# Reading an antibody interface with glycine cleavage H protein

The target is a Bacteroidota glycine cleavage system H protein, the lipoyl carrier in the machinery that breaks down glycine. The site lies mostly on its strands and extends into neighbouring loops.

Target sequence: MELPKDLHYFKEHTWVRIENKTATVGITAFAQKELGEIVYVDLPNVNHNFKQDEVFGSVEAIKTVSDLFMPLSGKIIETNEQLLKEPTLVNSNPFDNGWMVKIEIEDLRETENLLTAEQYAQLNN

The binder is an antibody Fv, numbered sequentially along each chain.

Starting design: VH: EVQLVQSGAEVKKPGSSVKVSCKASGYTLDDYIDHWVRQAPGQGLEWIGEIYTDRGLAKYNQKFKDRATLTVDKSTSTAYMELSSLRSEDTAVYYCARSPSRRRRPPFYVWGQGTLVTVSS VL: DIQMTQSPSSVSASVGDRVTITCKASQSVSIYLAWYQQKPGKSPKLLIYKVGNLQSGVPSRFSDSGSGTDFTLTISSLQPEDFATYFCQQYYNYPRTFGGGTKVEIK

This is the structural model for those sequences.
């Protein structure tokens, strides 16, 4: 499973792309493969605040429903509205067009709790 | 529009059991969670448990786990809550409520009219 | 269990008043909080869920705010049909738990 090395990863299978004080969040290729075909993505409204490891939304697959866990504390500044129309973007393009939320990061020191691609890959052996 | 219709009021003696029914009208299906909530006179609301109507999978508030049984009859689109070993403090209005089963953490969208259960000697 | 504490337990208000009800959770429930209205002798009715999501048919004078542990229901201009008891409910974790209720009464 290819893991982009420029991303950070979280134990609950979210990925994070950090750009200054903002971050883009989605689920990993491993997570979408384990879930199967995504039929619905439930995301919060913008301006809501979440703490690291807090549930911020959910994904519905044909077989199961799973929680989405926030990898960094922050405020939702954007959601991927394409997922309302095409939730399978999470399956086909998890690290790019399948992104879920963008956040304004509350505390950059929390990045110390994230995993590198290598560390995340070891977790899923 | 969906309506949840519950069985009628019941008067029970301590130590007995009660079985309350909850039937949906106005639509055919299907994949829903039926929740059960009670309200003692002049009191707040207390969640008893829930059941997925498609699989009969139930989850209970630990307070009621030993005495409550939730079931579903798919052929009649009817959910049931049975409470055993009744005591006077079980006197309450019992409500069913319904949510779509496909959502993680859905609120209780539709409520039945309530069933008064009175436990007295 | 997550305890939900509502305040005030009752409020006396006039038609046209702004009414605010608070709900506090003993631990974070994220945004998974719902508000219900109950009139005497009737079943509860869903007003708002997942903070900011107004149920169909509920007037826009109802709104809520909050996240984590602190939540607020606001009725911007009280109407005669709004005199009722209001309950918050967390549905983040099991068991689902309700606040004790806030009775809104005519002054």
């Amino acid at each position: 499973m290819e893991l982009p090395k420029d991303l950070h990863y979280f134990k609950e299978h979210t990925w994070v792309r950090i750009e200054n004080k903002t971050a883009t969040v989605g689920i990993t290729a491993f997570a979408q493969k384990e879930l199967g075909e995504i039929v619905y993505v439930d995301l919060p409204n913008v301006n809501h605040n979440f703490k690291q490891d807090e549930v911020f939304g959910s994904v519905e697959a044909i077989k199961t429903v799973s929680d989405l866990f926030m990898p960094l504390s922050g405020k939702i500044i954007e959601t991927n509205e394409q997922l309302l129309k095409e939730p399978t973007l999470v399956n086909s393009n998890p690290f790019d067009n399948g992104w879920m939320v963008k956040i304004e990061i509350e505390d950059l020191r929390e990045t110390e709790n994230l995993l590198t691609a290598e560390q995340y890959a070891q977790l899923n052996n | 529009e969906v309506q949840l219709v519950q069985s009628g009021a019941e008067v029970k003696k301590p130590g007995s059991s009660v079985k309350v029914s909850c039937k949906a009208s106005g639509y055919t299906l299907d994949d829903y969670i039926d929740h059960w909530v009670r309200q003692a006179p002049g009191q707040g609301l207390e969640w008893i448990g829930e059941i997925y109507t498609d699989r009969g999978l139930a989850k209970y508030n630990q307070k009621f786990k030993d005495r409550a049984t939730l079931t579903v009859d798919k052929s009649t689109s009817t959910a049931y809550m049975e409470l055993s070993s009744l005591r006077s403090e079980d006197t309450a209005v019992y409500y069913c409520a319904r949510s779509p089963s496909r959502r993680r953490r859905p609120p209780f969208y539709v409520w039945g009219q309530g069933t008064l259960v009175t436990v007295s000697s | 269990d997550i305890q939900m504490t509502q305040s005030p337990s009752s409020v006396s208000a006039s038609v046209g008043d702004r009414v605010t009800i608070t709900c506090k959770a003993s631990q974070s429930v994220s945004i998974y909080l719902a508000w219900y209205q109950q009139k005497p002798g009737k079943s509860p009715k869903l007003l708002i869920y997942k903070v900011g999501n107004l149920q169909s048919g509920v007037p826009s004078r109802f709104s809520d705010s909050g996240s984590g542990t602190d939540f607020t229901l606001t009725i911007s201009s009280l109407q005669p049909e709004d005199f009722a008891t209001y309950f918050c409910q967390q549905y983040y974790n099991y068991p689902r738990t309700f606040g004790g209720g806030t009775k809104v009464e005519i002054k």

Every structure and outcome here is a computed prediction; none comes from an assay. Each round makes substitutions in the best design so far, the incumbent, and only a variant that outranks it is carried forward.

## Round 1: heavy-chain Arg102Asp + Arg105Tyr

In CDR-H3, Arg102 grazes target Val39 and Glu60, while Arg105 forms a salt bridge with target Asp67. For binding, is this variant an upgrade or a downgrade?

Prediction: A large downgrade. No reliable bound arrangement emerges. Removing two positive charges and adding a negative one probably suits this acidic patch poorly.

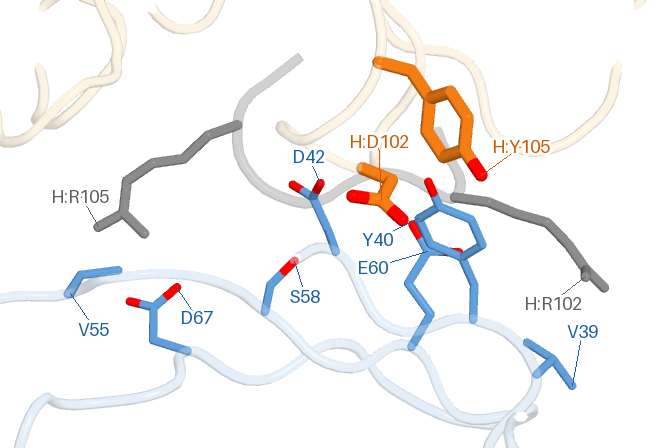
Heavy-chain Arg102Asp + Arg105Tyr overlaid on the incumbent's pose near target Glu60 and Asp67, with old side chains gray, new ones orange and target residues blue. Only one of the repeated predictions is pictured each time, with dashes for its possible hydrogen bonds; only those that persist from model to model count as bonds in the text.

## Round 2: light-chain Tyr92Asn

Tyr92 in CDR-L3 rests against target Val55. Is asparagine likely to reinforce the interaction?

Prediction: No, likely badly undermined. The variant has no dependable pose, perhaps because a small amide cannot replace the ring's broad packing surface.

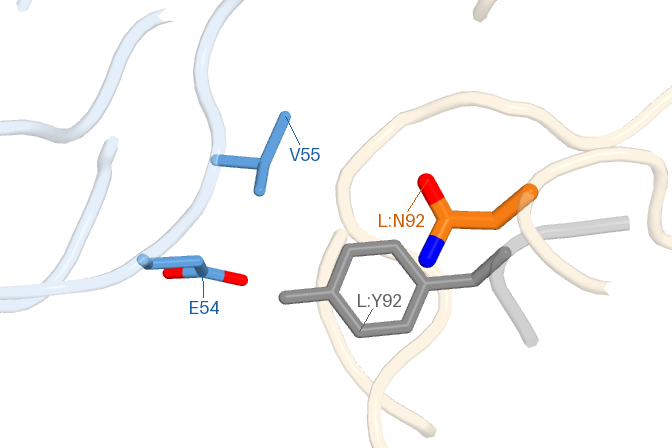
Light-chain Tyr92Asn beside target Glu54 and Val55.

## Round 3: heavy-chain Arg103Tyr

Arg103 in CDR-H3 lies against target Tyr40 and pairs its charge with target Glu60. What verdict would you give tyrosine?

Prediction: Unfavourable; expected binding goes down. Tyrosine keeps the packing but loses the salt bridge, suggesting that packing alone is not enough.

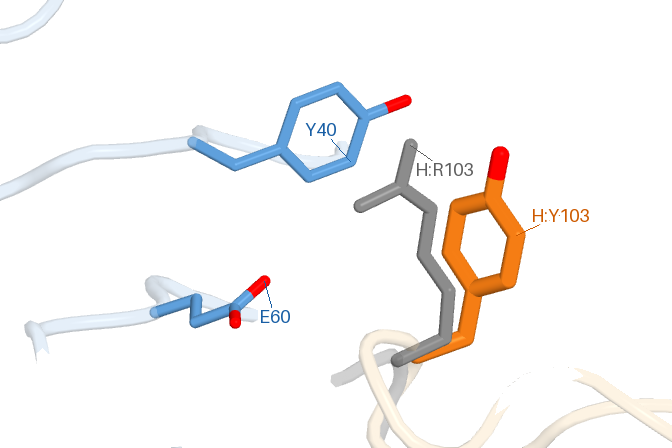
Heavy-chain Arg103Tyr with target Tyr40 and Glu60.

## Round 4: heavy-chain Arg104Lys + light-chain Ile31Val

Arg104 in CDR-H3 contacts target Ser58 and Val65 and salt-bridges target Asp67. Ile31 in CDR-L1 nestles against target Pro44, His48 and Phe50. Is this pair an upgrade or a downgrade?

Prediction: A steep downgrade. The complex cannot be reliably placed. Lysine offers fewer hydrogen bonds and valine less reach, so either could be responsible.

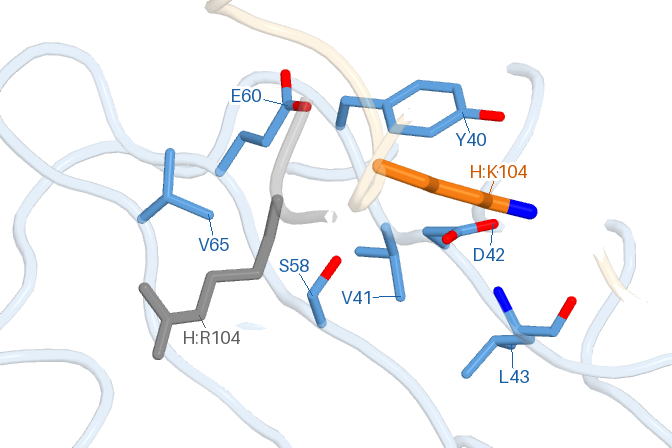
Heavy-chain Arg104Lys overlaid on the incumbent's pose near target Ser58, Glu60 and Val65.

## Round 5: heavy-chain Leu57Glu

Leu57 in CDR-H2 has no lasting contact with the target. Is glutamate likely to reinforce the interaction?

Prediction: Yes, likely reinforced. Glutamate makes no lasting contact either, so the contacts do not explain the gain. Leu57Glu joins the incumbent.

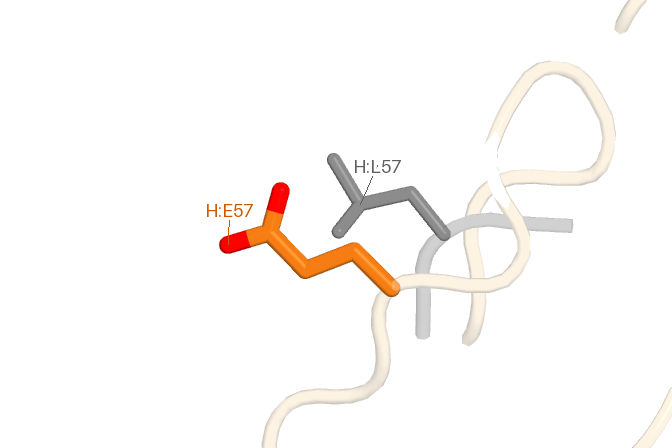
Heavy-chain Leu57Glu, with no target residue near enough to draw.

## Round 6: light-chain Ser30Arg + Lys50Ile

Ser30 in CDR-L1 hydrogen-bonds to the backbone of target Val55, and Lys50 in CDR-L2 salt-bridges target Asp42. What is your verdict on this pair?

Prediction: Very unfavourable; modelled binding falls sharply. No convincing pose remains. Isoleucine cannot form the salt bridge and arginine may crowd its neighbours, but their effects are not separated.

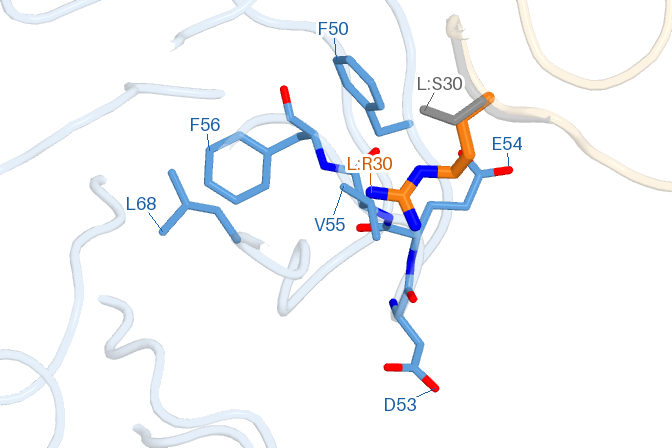
Light-chain Ser30Arg overlaid on the incumbent's pose near target Glu54, Val55 and Phe56.

## Round 7: heavy-chain Arg102Phe + light-chain Ile31Asn

Arg102 now leans on target Glu60, while Ile31 still meets target Pro44, His48 and Phe50. Upgrade or downgrade?

Prediction: A major downgrade. The binder's placement becomes uncertain. A polar amide probably fits Ile31's largely nonpolar surroundings poorly, though the phenylalanine may also contribute.

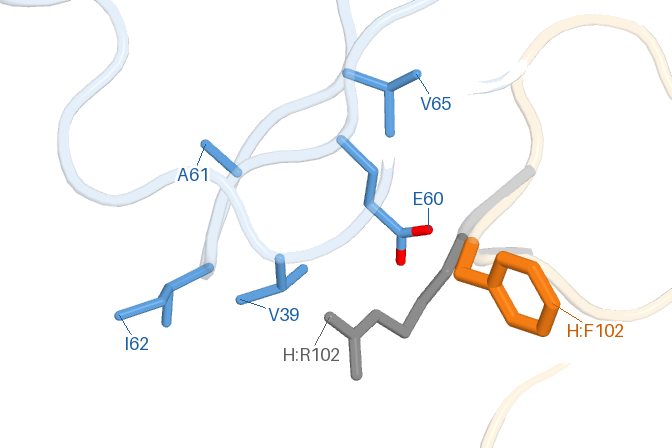
Heavy-chain Arg102Phe overlaid on the incumbent's pose near target Val39, Glu60 and Ile62.

## Round 8: light-chain Val51Tyr

Val51 in CDR-L2 sits against target His48 and hydrogen-bonds to it through its own backbone. Is tyrosine likely to reinforce the interaction?

Prediction: No, likely severely undermined. There is no trustworthy pose; the ring may be too bulky for such a close approach.

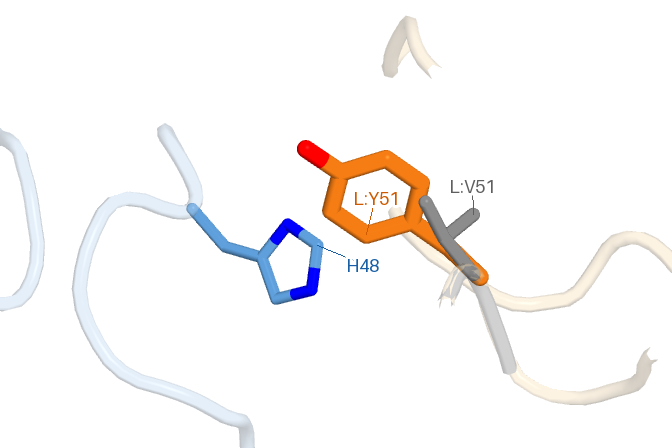
Light-chain Val51Tyr overlaid on the incumbent's pose beside target His48.

## Round 9: heavy-chain Arg55Asp + Tyr109Pro

Neither Arg55 in CDR-H2 nor Tyr109 in CDR-H3 consistently touches the target. What verdict would you give these substitutions?

Prediction: Favourable; expected binding goes up. Asp55 just reaches target Lys63, plausibly turning repulsion into attraction, while Pro109 makes no steady contact. Heavy-chain Arg104 gains a backbone hydrogen bond to target Glu60 and stops packing against target Asp67, though their salt bridge stays. Light-chain Tyr32 leaves target Val55. Both substitutions are carried forward.

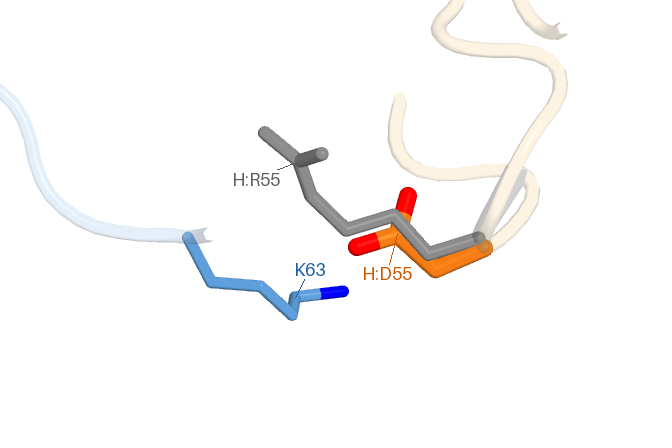
Heavy-chain Arg55Asp near target Lys63, with the earlier binder overlaid on the variant's pose.

## Round 10: heavy-chain Arg104Gln + light-chain Val29Ile

Arg104 now engages target Ser58, Glu60, Val65 and Asp67. Val29 in CDR-L1 has no regular target partner. Is the variant an upgrade or a downgrade?

Prediction: A downgrade. Gln104 holds only target Val65 and Ile29 adds no contact, although light-chain Tyr32 returns to target Val55. The lost arginine contacts seem the likelier cause.

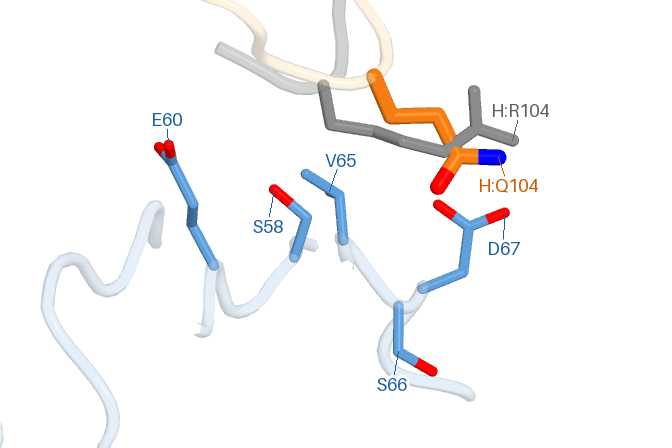
Heavy-chain Arg104Gln among target Ser58, Glu60, Val65 and Asp67.

## Round 11: heavy-chain Arg104Gln

Arg104 starts with the same four partners. Is glutamine alone likely to reinforce the interaction?

Prediction: No, likely undermined. Again Gln104 keeps only target Val65, and light-chain Tyr32 regains target Val55. Light-chain Lys50 also loses its hydrogen bond to the backbone of target Leu43. This substitution is costly by itself, probably because glutamine is shorter and uncharged.

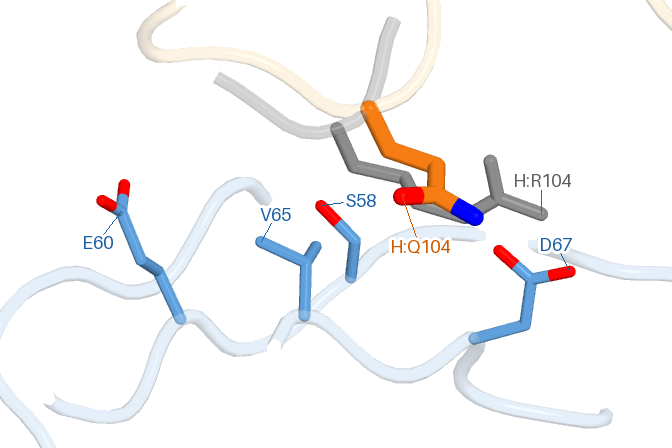
Heavy-chain Arg104Gln with target Ser58, Glu60, Val65 and Asp67.

## Round 12: heavy-chain Asp55Arg

Asp55 lightly brushes target Lys63. What is your verdict on returning to arginine while keeping heavy-chain Pro109?

Prediction: Unfavourable; computed binding goes down. Arg55 finds no stable partner, heavy-chain Arg104 loses its backbone bond to target Glu60, and light-chain Tyr32 regains target Val55. This isolates a benefit from aspartate, plausibly its attraction to the lysine.

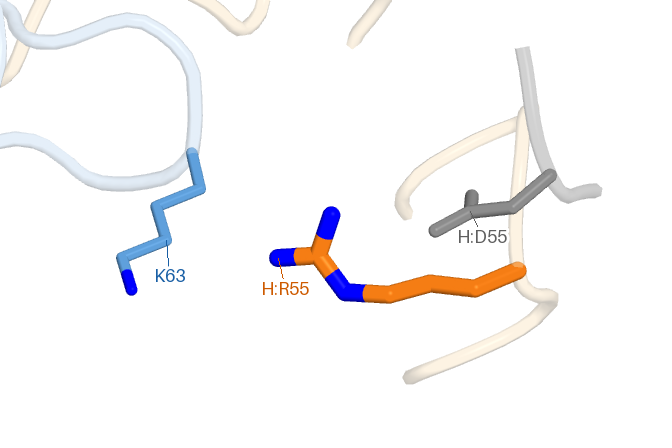
Heavy-chain Asp55Arg near target Lys63.

## Round 13: heavy-chain Arg103Leu

In this incumbent, Arg103's only steady contact is with target Tyr40. Is leucine an upgrade or a downgrade?

Prediction: A large downgrade. Leucine keeps that contact, but heavy-chain Arg104 trades target Ser58 and its Asp67 salt bridge for packing against target Lys63. Light-chain Tyr32 gains a hydrogen bond to target Asp42. As with tyrosine, losing positive charge near target Glu60 may matter, though the contacts do not clearly explain so large a drop.

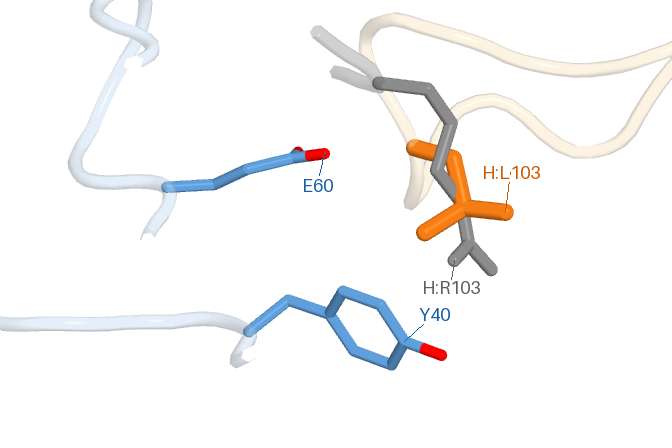
Heavy-chain Arg103Leu with target Tyr40 and Glu60.

## Round 14: heavy-chain Arg102Lys + light-chain Ile31Val

Arg102 skims target Glu60, and Ile31 spans target Pro44, His48 and Phe50. Is this pair likely to reinforce the interaction?

Prediction: No, likely greatly undermined. Lys102 still skims its partner, but Val31 no longer reaches target Pro44. Heavy-chain Arg104 gains packing against target Asp67 and loses its backbone bond to target Glu60. Both Ile31Val variants fare badly, which points toward the missing carbon, although neither isolates it.

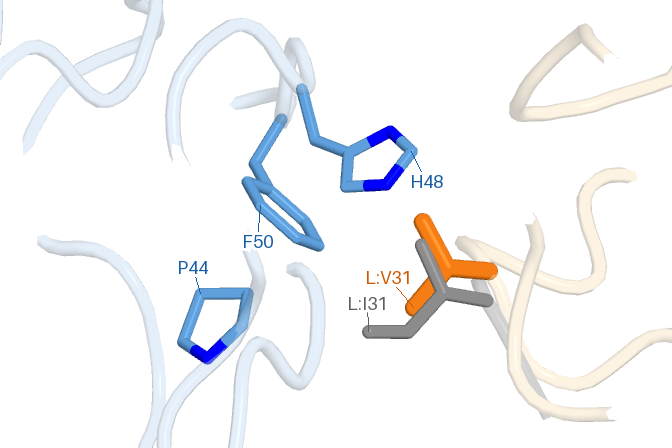
Light-chain Ile31Val with target Pro44, His48 and Phe50.

## Round 15: heavy-chain Arg102His + light-chain Ser30Gly

Arg102 has only its glancing contact with target Glu60. Ser30 rests on target Glu54 and hydrogen-bonds to the backbone of target Val55. What verdict would you give this pair?

Prediction: Favourable; modelled binding goes up. His102 merely grazes target Glu60, as Gly30 does target Val55, but their neighbours shift. Heavy-chain Arg104 settles against target Glu60 and Lys63, giving up target Ser58 and its Asp67 salt bridge. Heavy-chain Arg105 gains target Val65, and light-chain Ser28 loses a hydrogen bond to target Glu54.

Smaller side chains may let the interface seat differently, but neither substitution can take sole credit. Both enter the incumbent.

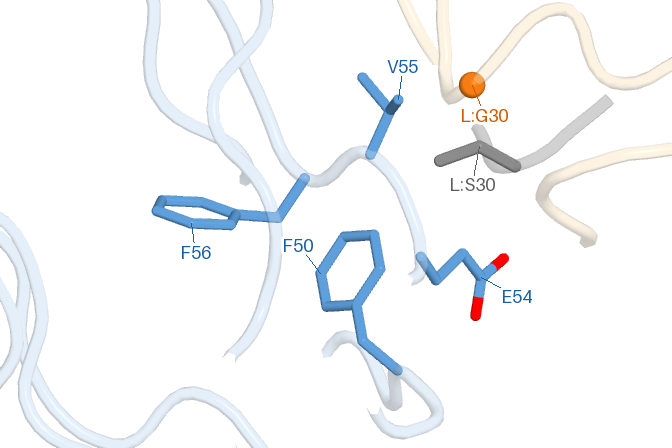
Light-chain Ser30Gly near target Phe50, Glu54, Val55 and Phe56.

## Round 16: heavy-chain Arg103Thr + Arg104Phe

Arg103 contacts target Tyr40 and salt-bridges target Glu60. Arg104 bonds to that glutamate through its backbone and lies against it, target Val65 and the like-charged target Lys63. Upgrade or downgrade?

Prediction: A severe downgrade. No credible pose emerges. Any relief from repulsion is probably outweighed by losing two long, positive side chains around the glutamate.

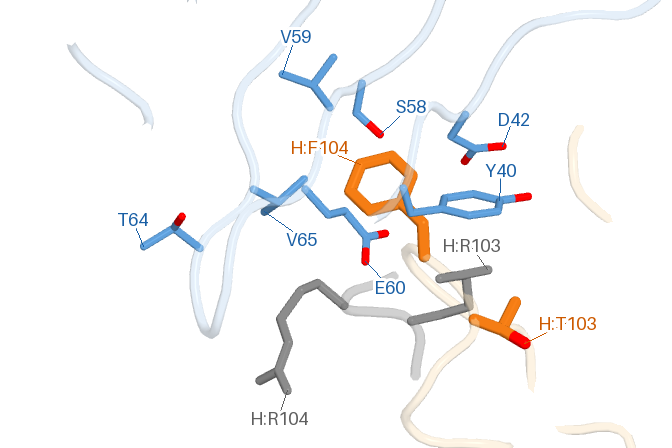
Heavy-chain Arg103Thr + Arg104Phe overlaid on the incumbent's pose near target Tyr40, Glu60 and Val65.

## Round 17: heavy-chain Arg104Lys + light-chain Tyr32Arg

Arg104 still meets target Glu60, Lys63 and Val65. Tyr32 in CDR-L1 now hydrogen-bonds to target Asp42 and Ser58 and rests against the aspartate. Is this pair likely to reinforce the interaction?

Prediction: No, likely heavily undermined. The bound arrangement is uncertain. Positive charge increases here, so side-chain shape and hydrogen-bond geometry probably matter at one or both positions.

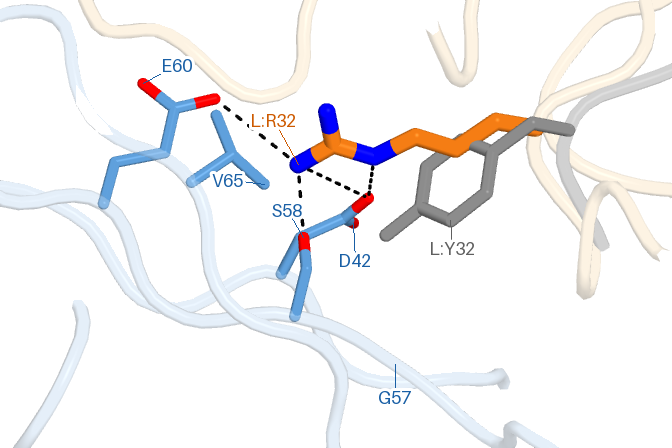
Light-chain Tyr32Arg overlaid on the incumbent's pose near target Asp42 and Ser58.

## The best design

The Round 15 variant ranks highest and is predicted to bind far better than the start, with a confidently modelled interface. It carries heavy-chain Arg55Asp + Leu57Glu + Arg102His + Tyr109Pro and light-chain Ser30Gly.

Final design: VH: EVQLVQSGAEVKKPGSSVKVSCKASGYTLDDYIDHWVRQAPGQGLEWIGEIYTDDGEAKYNQKFKDRATLTVDKSTSTAYMELSSLRSEDTAVYYCARSPSHRRRPPFPVWGQGTLVTVSS VL: DIQMTQSPSSVSASVGDRVTITCKASQSVGIYLAWYQQKPGKSPKLLIYKVGNLQSGVPSRFSDSGSGTDFTLTISSLQPEDFATYFCQQYYNYPRTFGGGTKVEIK

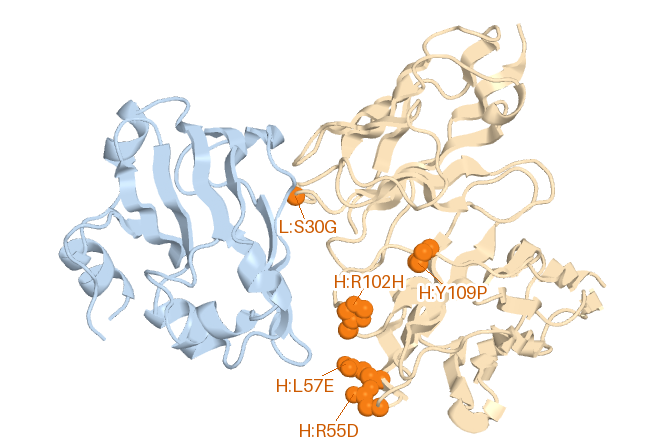
The final complex, with the target pale blue, the binder pale orange and side chains that differ from the start as orange spheres.

## What this target wants

The predictions favour charge matched to each part of the site. Heavy-chain Arg103 and Arg105 salt-bridge target Glu60 and Asp67, and with Arg104 they cover target Tyr40 and Val65. Near target Lys63 the preference reverses: heavy-chain Asp54 and Asp55 both form salt bridges with it in the final model.

On the light chain, they favour closely fitted hydrophobic side chains: Ile31 against target Pro44 and Phe50, and compact Val51 against target His48. Light-chain Lys50 and Tyr32 supply charge and hydrogen bonding around target Asp42, while light-chain Tyr92 both packs against and hydrogen-bonds to target Asp67. Light-chain framework residues Gly66 and Ser67 add hydrogen bonds to target His48 and Glu54.

The predictions argue against neutral residues at heavy-chain 103 or 104, arginine at heavy-chain 55, a bulky ring at light-chain 51 and a small amide at light-chain 92. Even conservative substitutions fare badly in the pairs tried at well-packed positions. The predicted gains come from positions with few contacts or none, with the main contact residues left in place.